The target was the photosystem II reaction center protein Psb28 from cyanobacteria, and the binder was a nanobody of 121 residues. Residues are numbered sequentially along each chain, not by an antibody convention.

Target sequence: MSEIKPKIEFLNGVEEQLSNVKLRQGKESGLRNIVLVFDHLNAINLMNSFTKGTKGTLQLTDSEGKIAVTPSSIKVRFGGDDGDDLEGVTCQIDIDQEEQWERMMRFLHRYADANGMAYQEK

Starting nanobody: EVQLVESGGGTVQPGGSLRLSCEVSGTTSRIKSLGWDRQAPGKQRELVATISSGGITNYADSVKGRFAISRDKDKNTVYLEMNNLKPEDTAVYYCDVLRGYGSYNIFLESWGQGTQVTVSS

The two are predicted to dock like this:
């Protein structure tokens, strides 16, 4: 029995590797957002479209199906000899529905399990 | 779920001192850092100070040398000693907890209701 491996794509067919995740919440305000960090982006030629437009859509796919989200904030980090090389991307996704939060949580746990993001004890 | 209770805010004159407290309870395993952020009206929220589970402290440049963060290891209580307060320190101060959540690179950051600090003559 094959199982659908969780994946994250900015561009169909180009899987990205999530480097870390911050789940953020205000306990009184109920504010919730998720910050996805990619230390390297495989779809690098399309990042100019992200930085110049608002049309970046993230596709998250697992055994429950596909989640399509447009980040509320995309921050890019540049480097290289002349500072023009895209080195990483941080995406913020605002969550205003409990079921969206829970669905994202299920996706992220499945992704982490499938991609070897095991907890490191110190 | 974590619960966060901030206290110790108030109104002081420039040059004055305050001590903020934050009691963290509930799911407190794997705390990576505790700290304080602040937000002044009309401004973006900014980091003030953090203390790691190993005791390493970090401060914003604007408060370095004036503020001191500490933690009670037996209780998940974090303190911010604020000295030589200035009008630009006026803000709501939020206790901020970062903990591991499930997998290696997934973290949960939570903050409380905040406590008001007002520095005015």
């Amino acid at each position: 029995m094959s199982e659908i491996k969780p994946k994250i794509e900015f561009l169909n067919g180009v899987e990205e590797q999530l480097s870390n995740v911050k789940l953020r919440q205000g306990k009184e305000s109920g504010l919730r957002n998720i910050v996805l960090v990619f230390d390297h982006l495989n779809a690098i030629n399309l990042m100019n479209s992200f930085t110049k437009g608002t049309k970046g859509t993230l596709q998250l796919t697992d055994s429950e199906g596909k989640i399509a989200v447009t980040p509320s904030s995309i921050k890019v980090r540049f480097g290289g000899d002349d500072g023009d090389d895209l080195e990483g991307v941080t995406c913020q996704i605002d969550i205003d529905q409990e079921e969206q939060w829970e669905r994202m949580m299920r996706f992220l746990h499945r992704y982490a399990d499938a991609n070897g993001m095991a907890y490191q004890e110190k | 779920e974590v619960q966060l209770v901030e206290s110790g805010g108030g109104t002081v004159q420039p040059g004055g001192s305050l001590r903020l407290s934050c009691e963290v309870s509930g799911t407190t395993s794997r705390i990576k850092s505790l700290g304080w952020d602040r937000q002044a009206p009309g401004k973006q929220r900014e980091l003030v100070a953090t203390i790691s589970s190993g005791g390493i402290t970090n401060y914003a440049d604007s408060v370095k040398g004036r503020f001191a963060i500490s933690r009670d290891k037996d209780k998940n209580t974090v303190y911010l000693e604020m000295n030589n307060l200035k009008p630009e320190d006026t803000a709501v101060y939020y206790c901020d907890v970062l903990r591991g959540y499930g997998s290696y690179n997934i973290f949960l950051e939570s903050w409380g209701q905040g406590t008001q600090v007002t520095v005015s003559s």

The site comprised a target strand and the loop following it, from Ser19 to Glu28, a neighbouring helix bearing Met105, Leu108 and His109, and the C-terminal stretch around Tyr119. The nanobody's CDR3 and framework Trp111 paired with the strand through backbone hydrogen bonds, while its Tyr101 and Ile106 reached the helix. All structures and binding changes were computed by a predictive model, and none was measured. Each mutant was made from, and compared with, the best design at that point, termed the working design.

After Tyr104→Arg + Leu108→Met, the binder was predicted to bind more tightly. Tyr104 had lain against target residues Met117 to Gln120. The arginine kept the packing on Tyr119 and Gln120 and added hydrogen bonds to the backbone of Gly116 and Met117, while binder Met108 retained target Leu23 but lost Gln25. The added polar anchoring may explain the gain, although neither mutation was tested alone. This mutant became the working design.

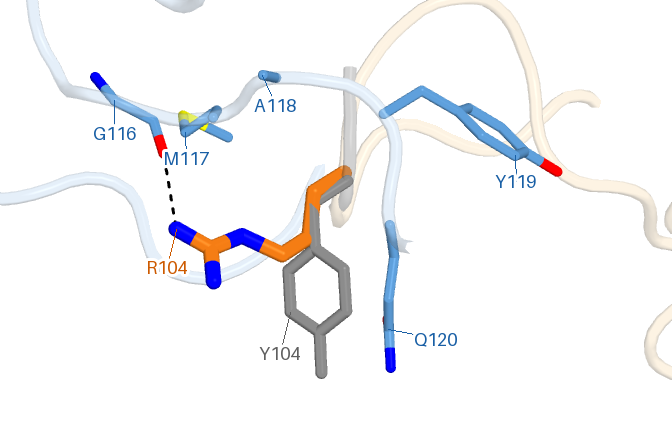
Tyr104→Arg beside target Gly116 to Gln120, with the old side chain in gray, the new one in orange and target residues in blue. In every panel, a dashed line is a polar contact in that particular model; some don't hold up in repeat predictions, and the text doesn't count them.

Predicted engagement of the target by the Tyr101→Met + Gly102→Trp + Ser103→Gly + Ile106→Pro mutant waned sharply, and the model could not place it reliably. Binder Tyr101 had packed on target Leu23 and Met105, and Ile106 on Val21 and Leu23. Proline lacks a backbone NH and suits a paired strand poorly, so it may have disturbed the pairing as well as this hydrophobic cluster.

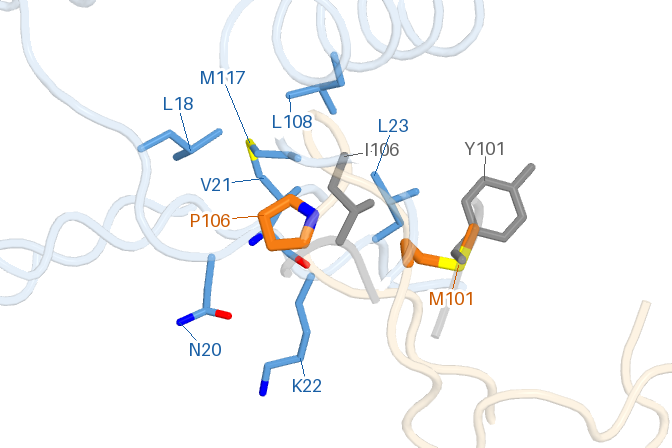
Ile106→Pro and Tyr101→Met, laid onto the earlier pose, near target Val21, Leu23, Leu108 and Met117.

Due to Arg30→Gly + Gly102→Asp, the modelled interaction was severely undermined, leaving no dependable pose. Binder Arg30, in CDR1, had hydrogen-bonded to target Tyr119 and packed on it and Lys122, whereas Gly102 only grazed Tyr119. Glycine can adopt backbone angles unfavourable to other residues, so its replacement may have mattered through the shape of CDR3.

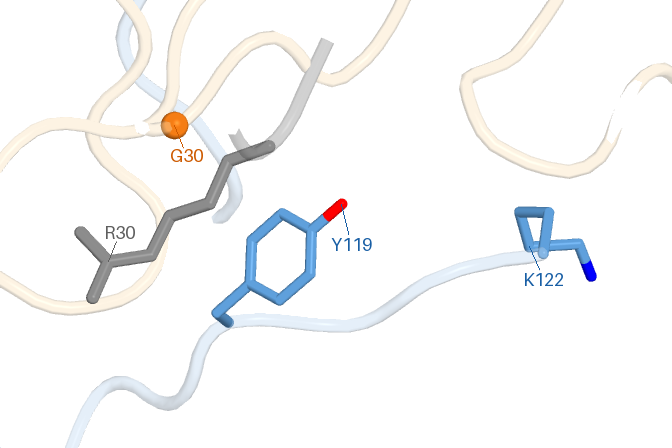
Arg30→Gly with target Tyr119 and Lys122.

Following Arg30→Met + Arg104→Ile, the binder was expected to bind about as tightly as the working design, which was retained. Met30 gave up target Tyr119 and Lys122 to rest on Glu121, and Ile104 merely brushed Ala118. Both arginines' hydrogen bonds were thus dispensable here, which cautioned against crediting the earlier gain to those of Arg104.

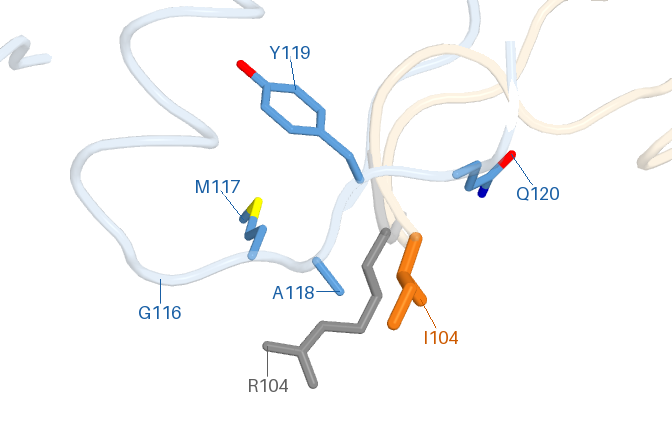
Arg104→Ile with target Gly116 to Gln120.

With Tyr101→Arg + Ser103→Asn + Ile106→Leu, computed affinity was greatly lowered, and no convincing complex formed. Arginine brought a charge to a position that had faced target Leu23 and Met105, and leucine altered the branching of the side chain on Val21 and Leu23. Either could have spoiled the nonpolar fit; Ser103 had made only glancing contacts.

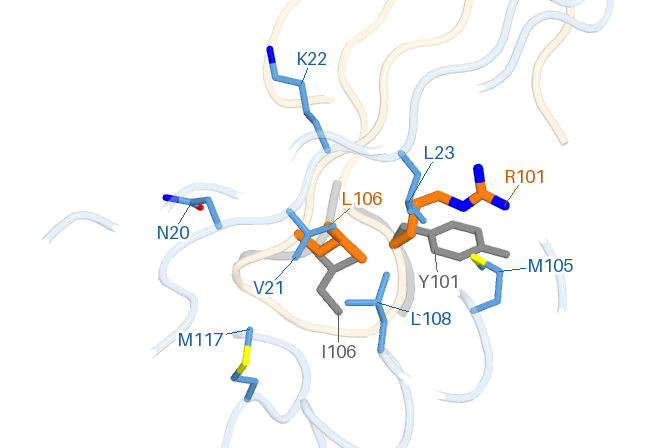
Ile106→Leu and Tyr101→Arg, laid onto the earlier pose, near target Val21, Leu23, Met105 and Leu108.

After Gly102→Ala + Asn105→Val + Ile106→Thr + Glu109→Asp, predicted binding was far looser, with no trustworthy pose. Binder Glu109 had formed salt bridges with target Lys22 and Arg24, and Asn105 had hydrogen-bonded to the Ser19 backbone. Aspartate keeps the charge with less reach, valine has no side-chain donor, and threonine places a hydroxyl against Val21 and Leu23. Their separate costs could not be resolved.

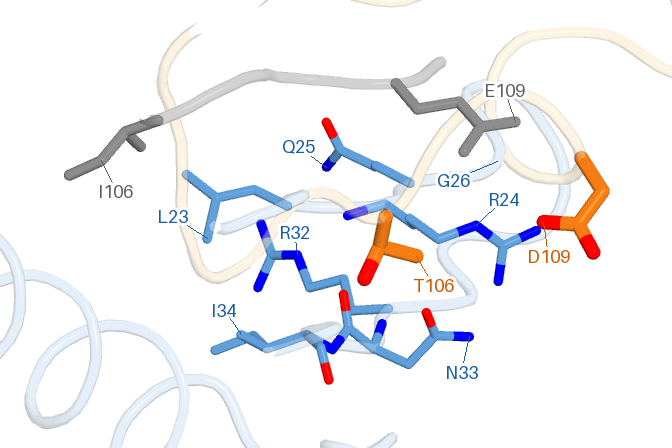
Glu109→Asp and Ile106→Thr, laid onto the earlier pose, with target Leu23 to Gly26 and Arg32 to Ile34.

Modelled engagement by the Arg30→Ser + Leu98→Gly + Ser103→Ile mutant fell steeply, and its position on the target was uncertain. Glycine removed the side chain that had packed on target Lys22, while isoleucine added bulk near Ala112, Met117 and Tyr119. Since Arg30 had already been replaced without apparent cost, the CDR3 mutations seemed the likelier causes.

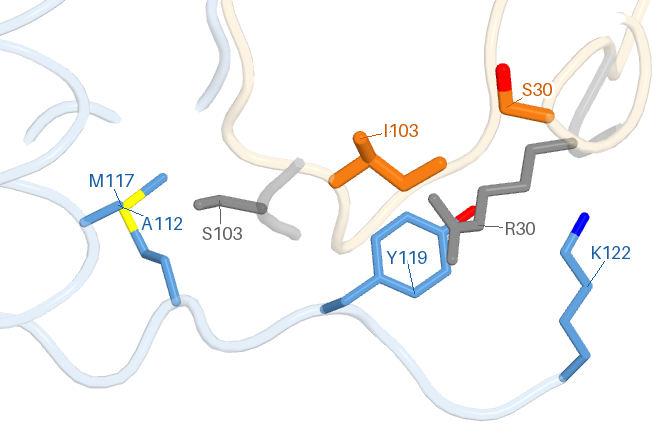
Ser103→Ile and Arg30→Ser, laid onto the earlier pose, with target Ala112, Met117, Tyr119 and Lys122.

Under Thr57→Leu + Gly100→Asn + Met108→Ile, the predicted interaction was essentially undisturbed. Binder position 57 made no stable target contact, Asn100 settled against target Tyr119, and Ile108 packed on Leu23 as methionine had. Further contacts appeared with target Met117 and Lys22 without evident benefit, and the mutations were not kept.

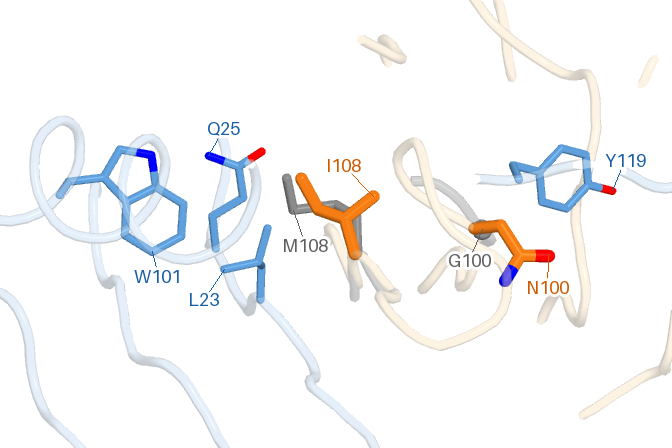
Met108→Ile and Gly100→Asn with target Leu23, Gln25, Trp101 and Tyr119.

Following Tyr101→Ser + Gly102→Asp + Ile106→Gly + Glu109→Ser, the binder was expected to bind much less tightly, and no reliable pose emerged. The mutations stripped away the side chains covering target Val21, Leu23 and Met105, along with the carboxylate that had paired with Lys22 and Arg24. Backbone pairing alone was presumably insufficient to hold CDR3 in place.

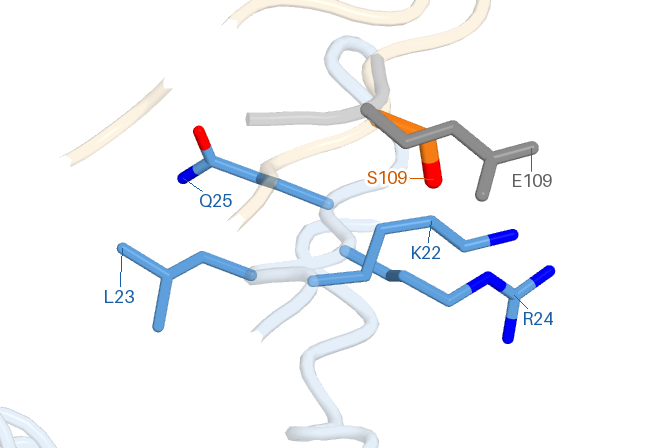
Glu109→Ser, laid onto the earlier pose, with target Lys22 to Gln25.

With Thr57→Leu + Arg99→Glu + Asn105→Gly, predicted affinity was raised. Gly105 kept the backbone bond to target Val21 but lost the asparagine's contacts with Ser19 and Asn20, and positions 57 and 99 had no lasting target contact. Binder Ser103 gained a hydrogen bond to target Asp113, while Arg104 lost its backbone bond to Met117 and Glu109 its packing on Lys22. The contacts did not readily explain the gain, though glycine may have let the loop settle differently. All three mutations entered the working design.

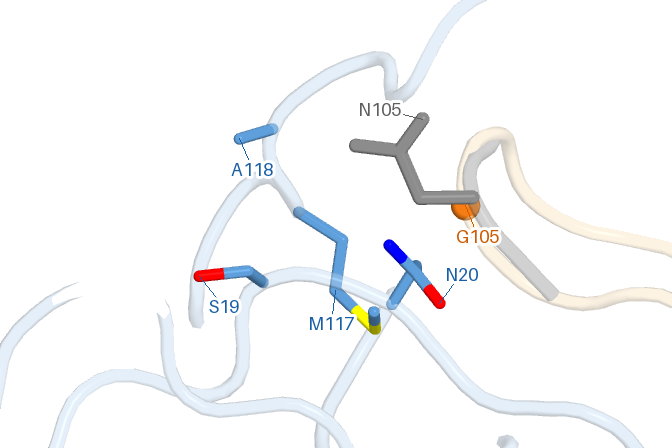
Asn105→Gly with target Ser19, Asn20, Met117 and Ala118.

After Phe107→Met + Ser110→Ala, the binder was predicted to bind much more loosely. Met107 preserved the backbone bonds to target Val21 and Leu23 and packed on Tyr119, and Ala110 still touched Lys27. However, binder Gly105 lost its bond to Val21, and Met108 its packing on Gln25, present in the working design. The phenyl ring may have braced the paired strand, although these losses seemed small for so large a decline.

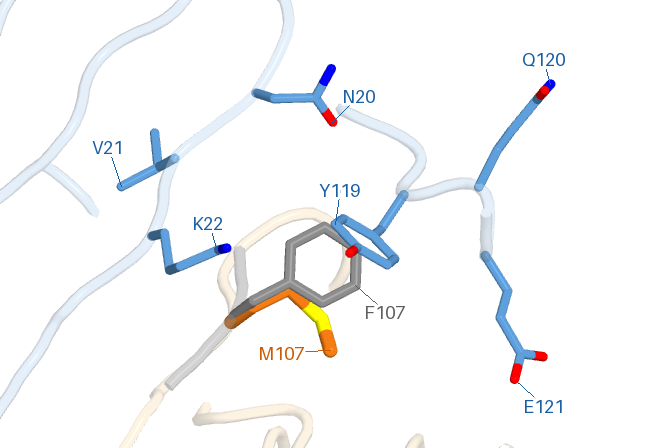
Phe107→Met with target Asn20 to Lys22 and Tyr119 to Glu121.

Computed engagement by the Arg104→Phe + Gly105→Gln + Ile106→Phe mutant dropped markedly, leaving the pose in doubt. In the working design, Ile106 sat among target Val21, Leu23, Leu108, Ala112 and Met117, a pocket that a phenyl ring may have overfilled. Arg104, on Tyr119, and Gly105, bonded to Val21, changed with it and may have contributed.

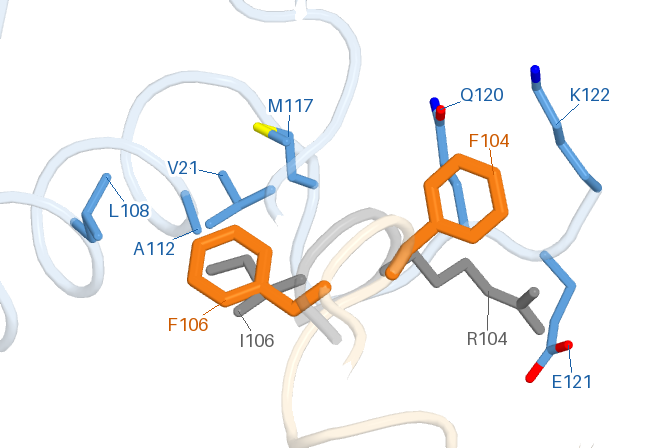
Ile106→Phe and Arg104→Phe with target Val21, Leu108, Ala112, Met117 and Gln120 to Lys122.

Due to Lys32→Arg + Leu98→Met + Arg104→Asp, the predicted interaction was badly weakened. Arg32 packed on target Tyr119, which lysine had only grazed, and Met98 stayed on Lys22. Asp104, however, left Tyr119 and barely reached Ala112 and Met117, and binder Gly105 lost its bond to Val21. Ile104 had also left Tyr119 without penalty, so the negative charge or the frayed pairing was a more plausible cause.

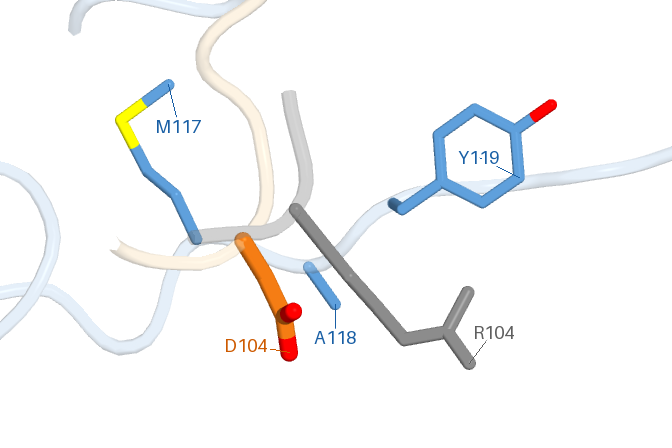
Arg104→Asp with target Met117, Ala118 and Tyr119.

Following Ser53→Asp + Tyr101→Asp + Phe107→Tyr, the binder was expected to bind less tightly. Asp101 abandoned target Leu23 and Met105, as might be expected of a small charged residue at a nonpolar surface. Tyr107 kept its backbone bonds and packed on Asn20 and Tyr119, while position 53 remained out of contact. Binder Ser103 also lost target Asp113, and Trp111 lost Leu31.

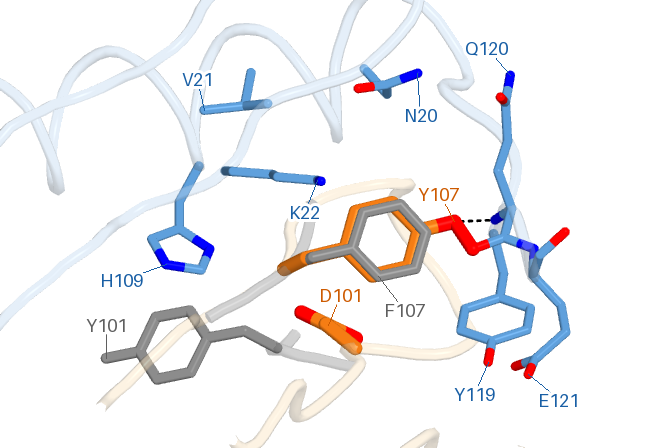
Phe107→Tyr and Tyr101→Asp with target Asn20 to Lys22, His109 and Tyr119 to Glu121.

With Tyr101→Met + Arg104→Ile + Glu109→Asp + Ser110→Tyr, modelled affinity was greatly lowered, and the binder could not be placed with confidence. The aromatic ring on target Leu23 and Met105 was removed just as the acid reaching Lys22 and Arg24 was shortened. Both mutations had appeared in earlier mutants that fared poorly, whereas Ile104 had been tolerated. The effect of Tyr110, at a position facing target Lys27, could not be separated.

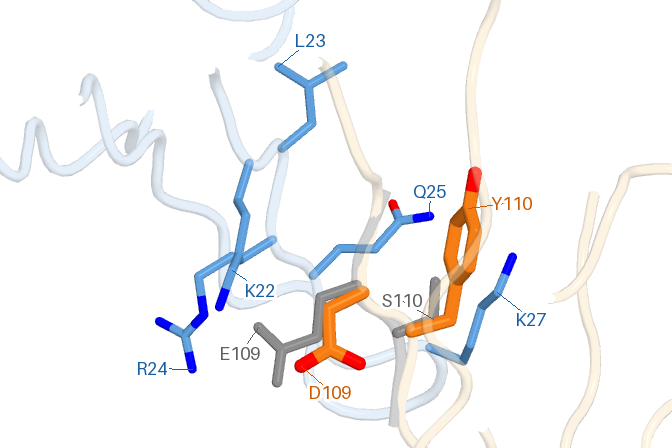
Glu109→Asp and Ser110→Tyr, laid onto the earlier pose, with target Lys22 to Gln25 and Lys27.

After Thr28→Ile + Ser29→Tyr + Gly100→Pro + Ser110→Tyr, predicted binding was tighter. Only Tyr110 among these made steady target contact, extending the serine's packing on Lys27 to Gln25. Binder Lys32 and Asp37 gained salt bridges with target Glu121 and Arg24, respectively, while Glu109 lost its bridge to Lys22 and Met108 its contact with Gln25. The larger ring and a proline-stiffened loop may both have helped, but neither was isolated. This mutant became the working design.

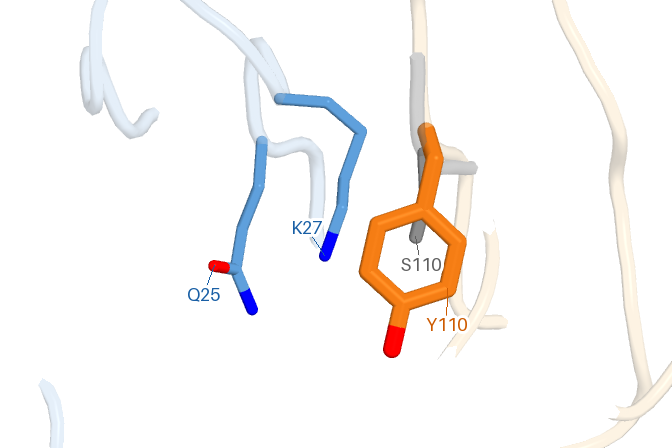
Ser110→Tyr with target Gln25 and Lys27.

Predicted engagement by the Glu99→Arg + Arg104→Pro + Gly105→Asn + Tyr110→Ser mutant waned greatly. Pro104 still packed on target Tyr119 but lost the hydrogen bond to its backbone, and Ser110 gave up Gln25. Binder Val2 lost its bond to Lys27, and Lys32 its polar links to Tyr119 and Glu121. Asn105 gained bonds to the Ser19 and Ala118 backbones and packed on Met117, which apparently did not compensate, and Arg99 made no steady contact.

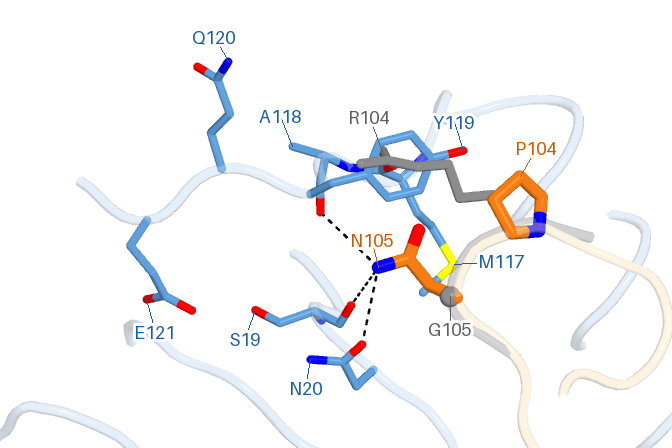
Gly105→Asn and Arg104→Pro with target Ser19, Asn20 and Met117 to Glu121.

The best design overall therefore carried Thr28→Ile + Ser29→Tyr + Thr57→Leu + Arg99→Glu + Gly100→Pro + Tyr104→Arg + Asn105→Gly + Leu108→Met + Ser110→Tyr. It was predicted to bind far better than the starting nanobody, with a confidently modelled interface.

Final nanobody: EVQLVESGGGTVQPGGSLRLSCEVSGTIYRIKSLGWDRQAPGKQRELVATISSGGILNYADSVKGRFAISRDKDKNTVYLEMNNLKPEDTAVYYCDVLEPYGSRGIFMEYWGQGTQVTVSS

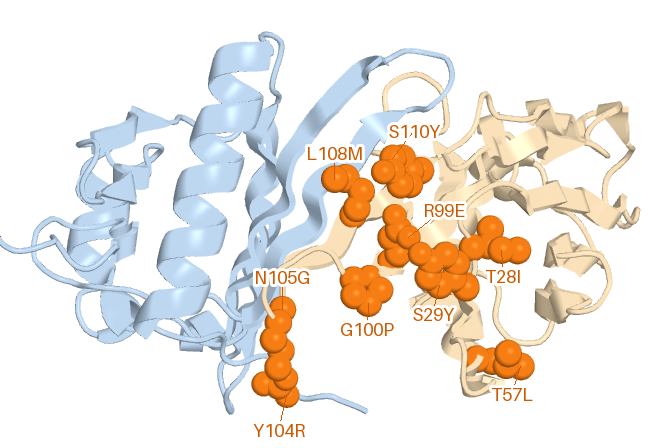
The final complex, with the target in pale blue, the binder in pale orange and side chains that differ from the start as orange spheres.

For this target, the predictions favoured a binder that paired its backbone with target Val21, Leu23, Gln25 and Lys27, here through positions 105, 107, 109 and 111. Around that pairing they favoured nonpolar side chains: Tyr101 and Ile106 between target Leu23 and the helix, an aliphatic residue or methionine at 108, Phe107 near Tyr119, Leu98 on Lys22 and Trp111 over Arg24 to Gly26 and Leu31. Charge complementarity lay at the margins, with binder Glu109 and Asp37 facing target Arg24, Glu1 facing Lys27 and Lys32 facing Glu121. Arg104 near target Tyr119, Gly105 beside Val21 and Tyr110 across Gln25 and Lys27 each arrived with a predicted gain, though always alongside other mutations.

The predictions disfavoured every mutant that altered binder Tyr101, Ile106, Phe107 or Glu109, even conservatively, as well as those that replaced Leu98, Gly102 or Ser103 or put aspartate or proline at 104. Because these mutations came in groups, the individual assignments remain inferences. On that evidence, the predictions favoured preserving the paired strand and its hydrophobic cluster and confining variation to the periphery.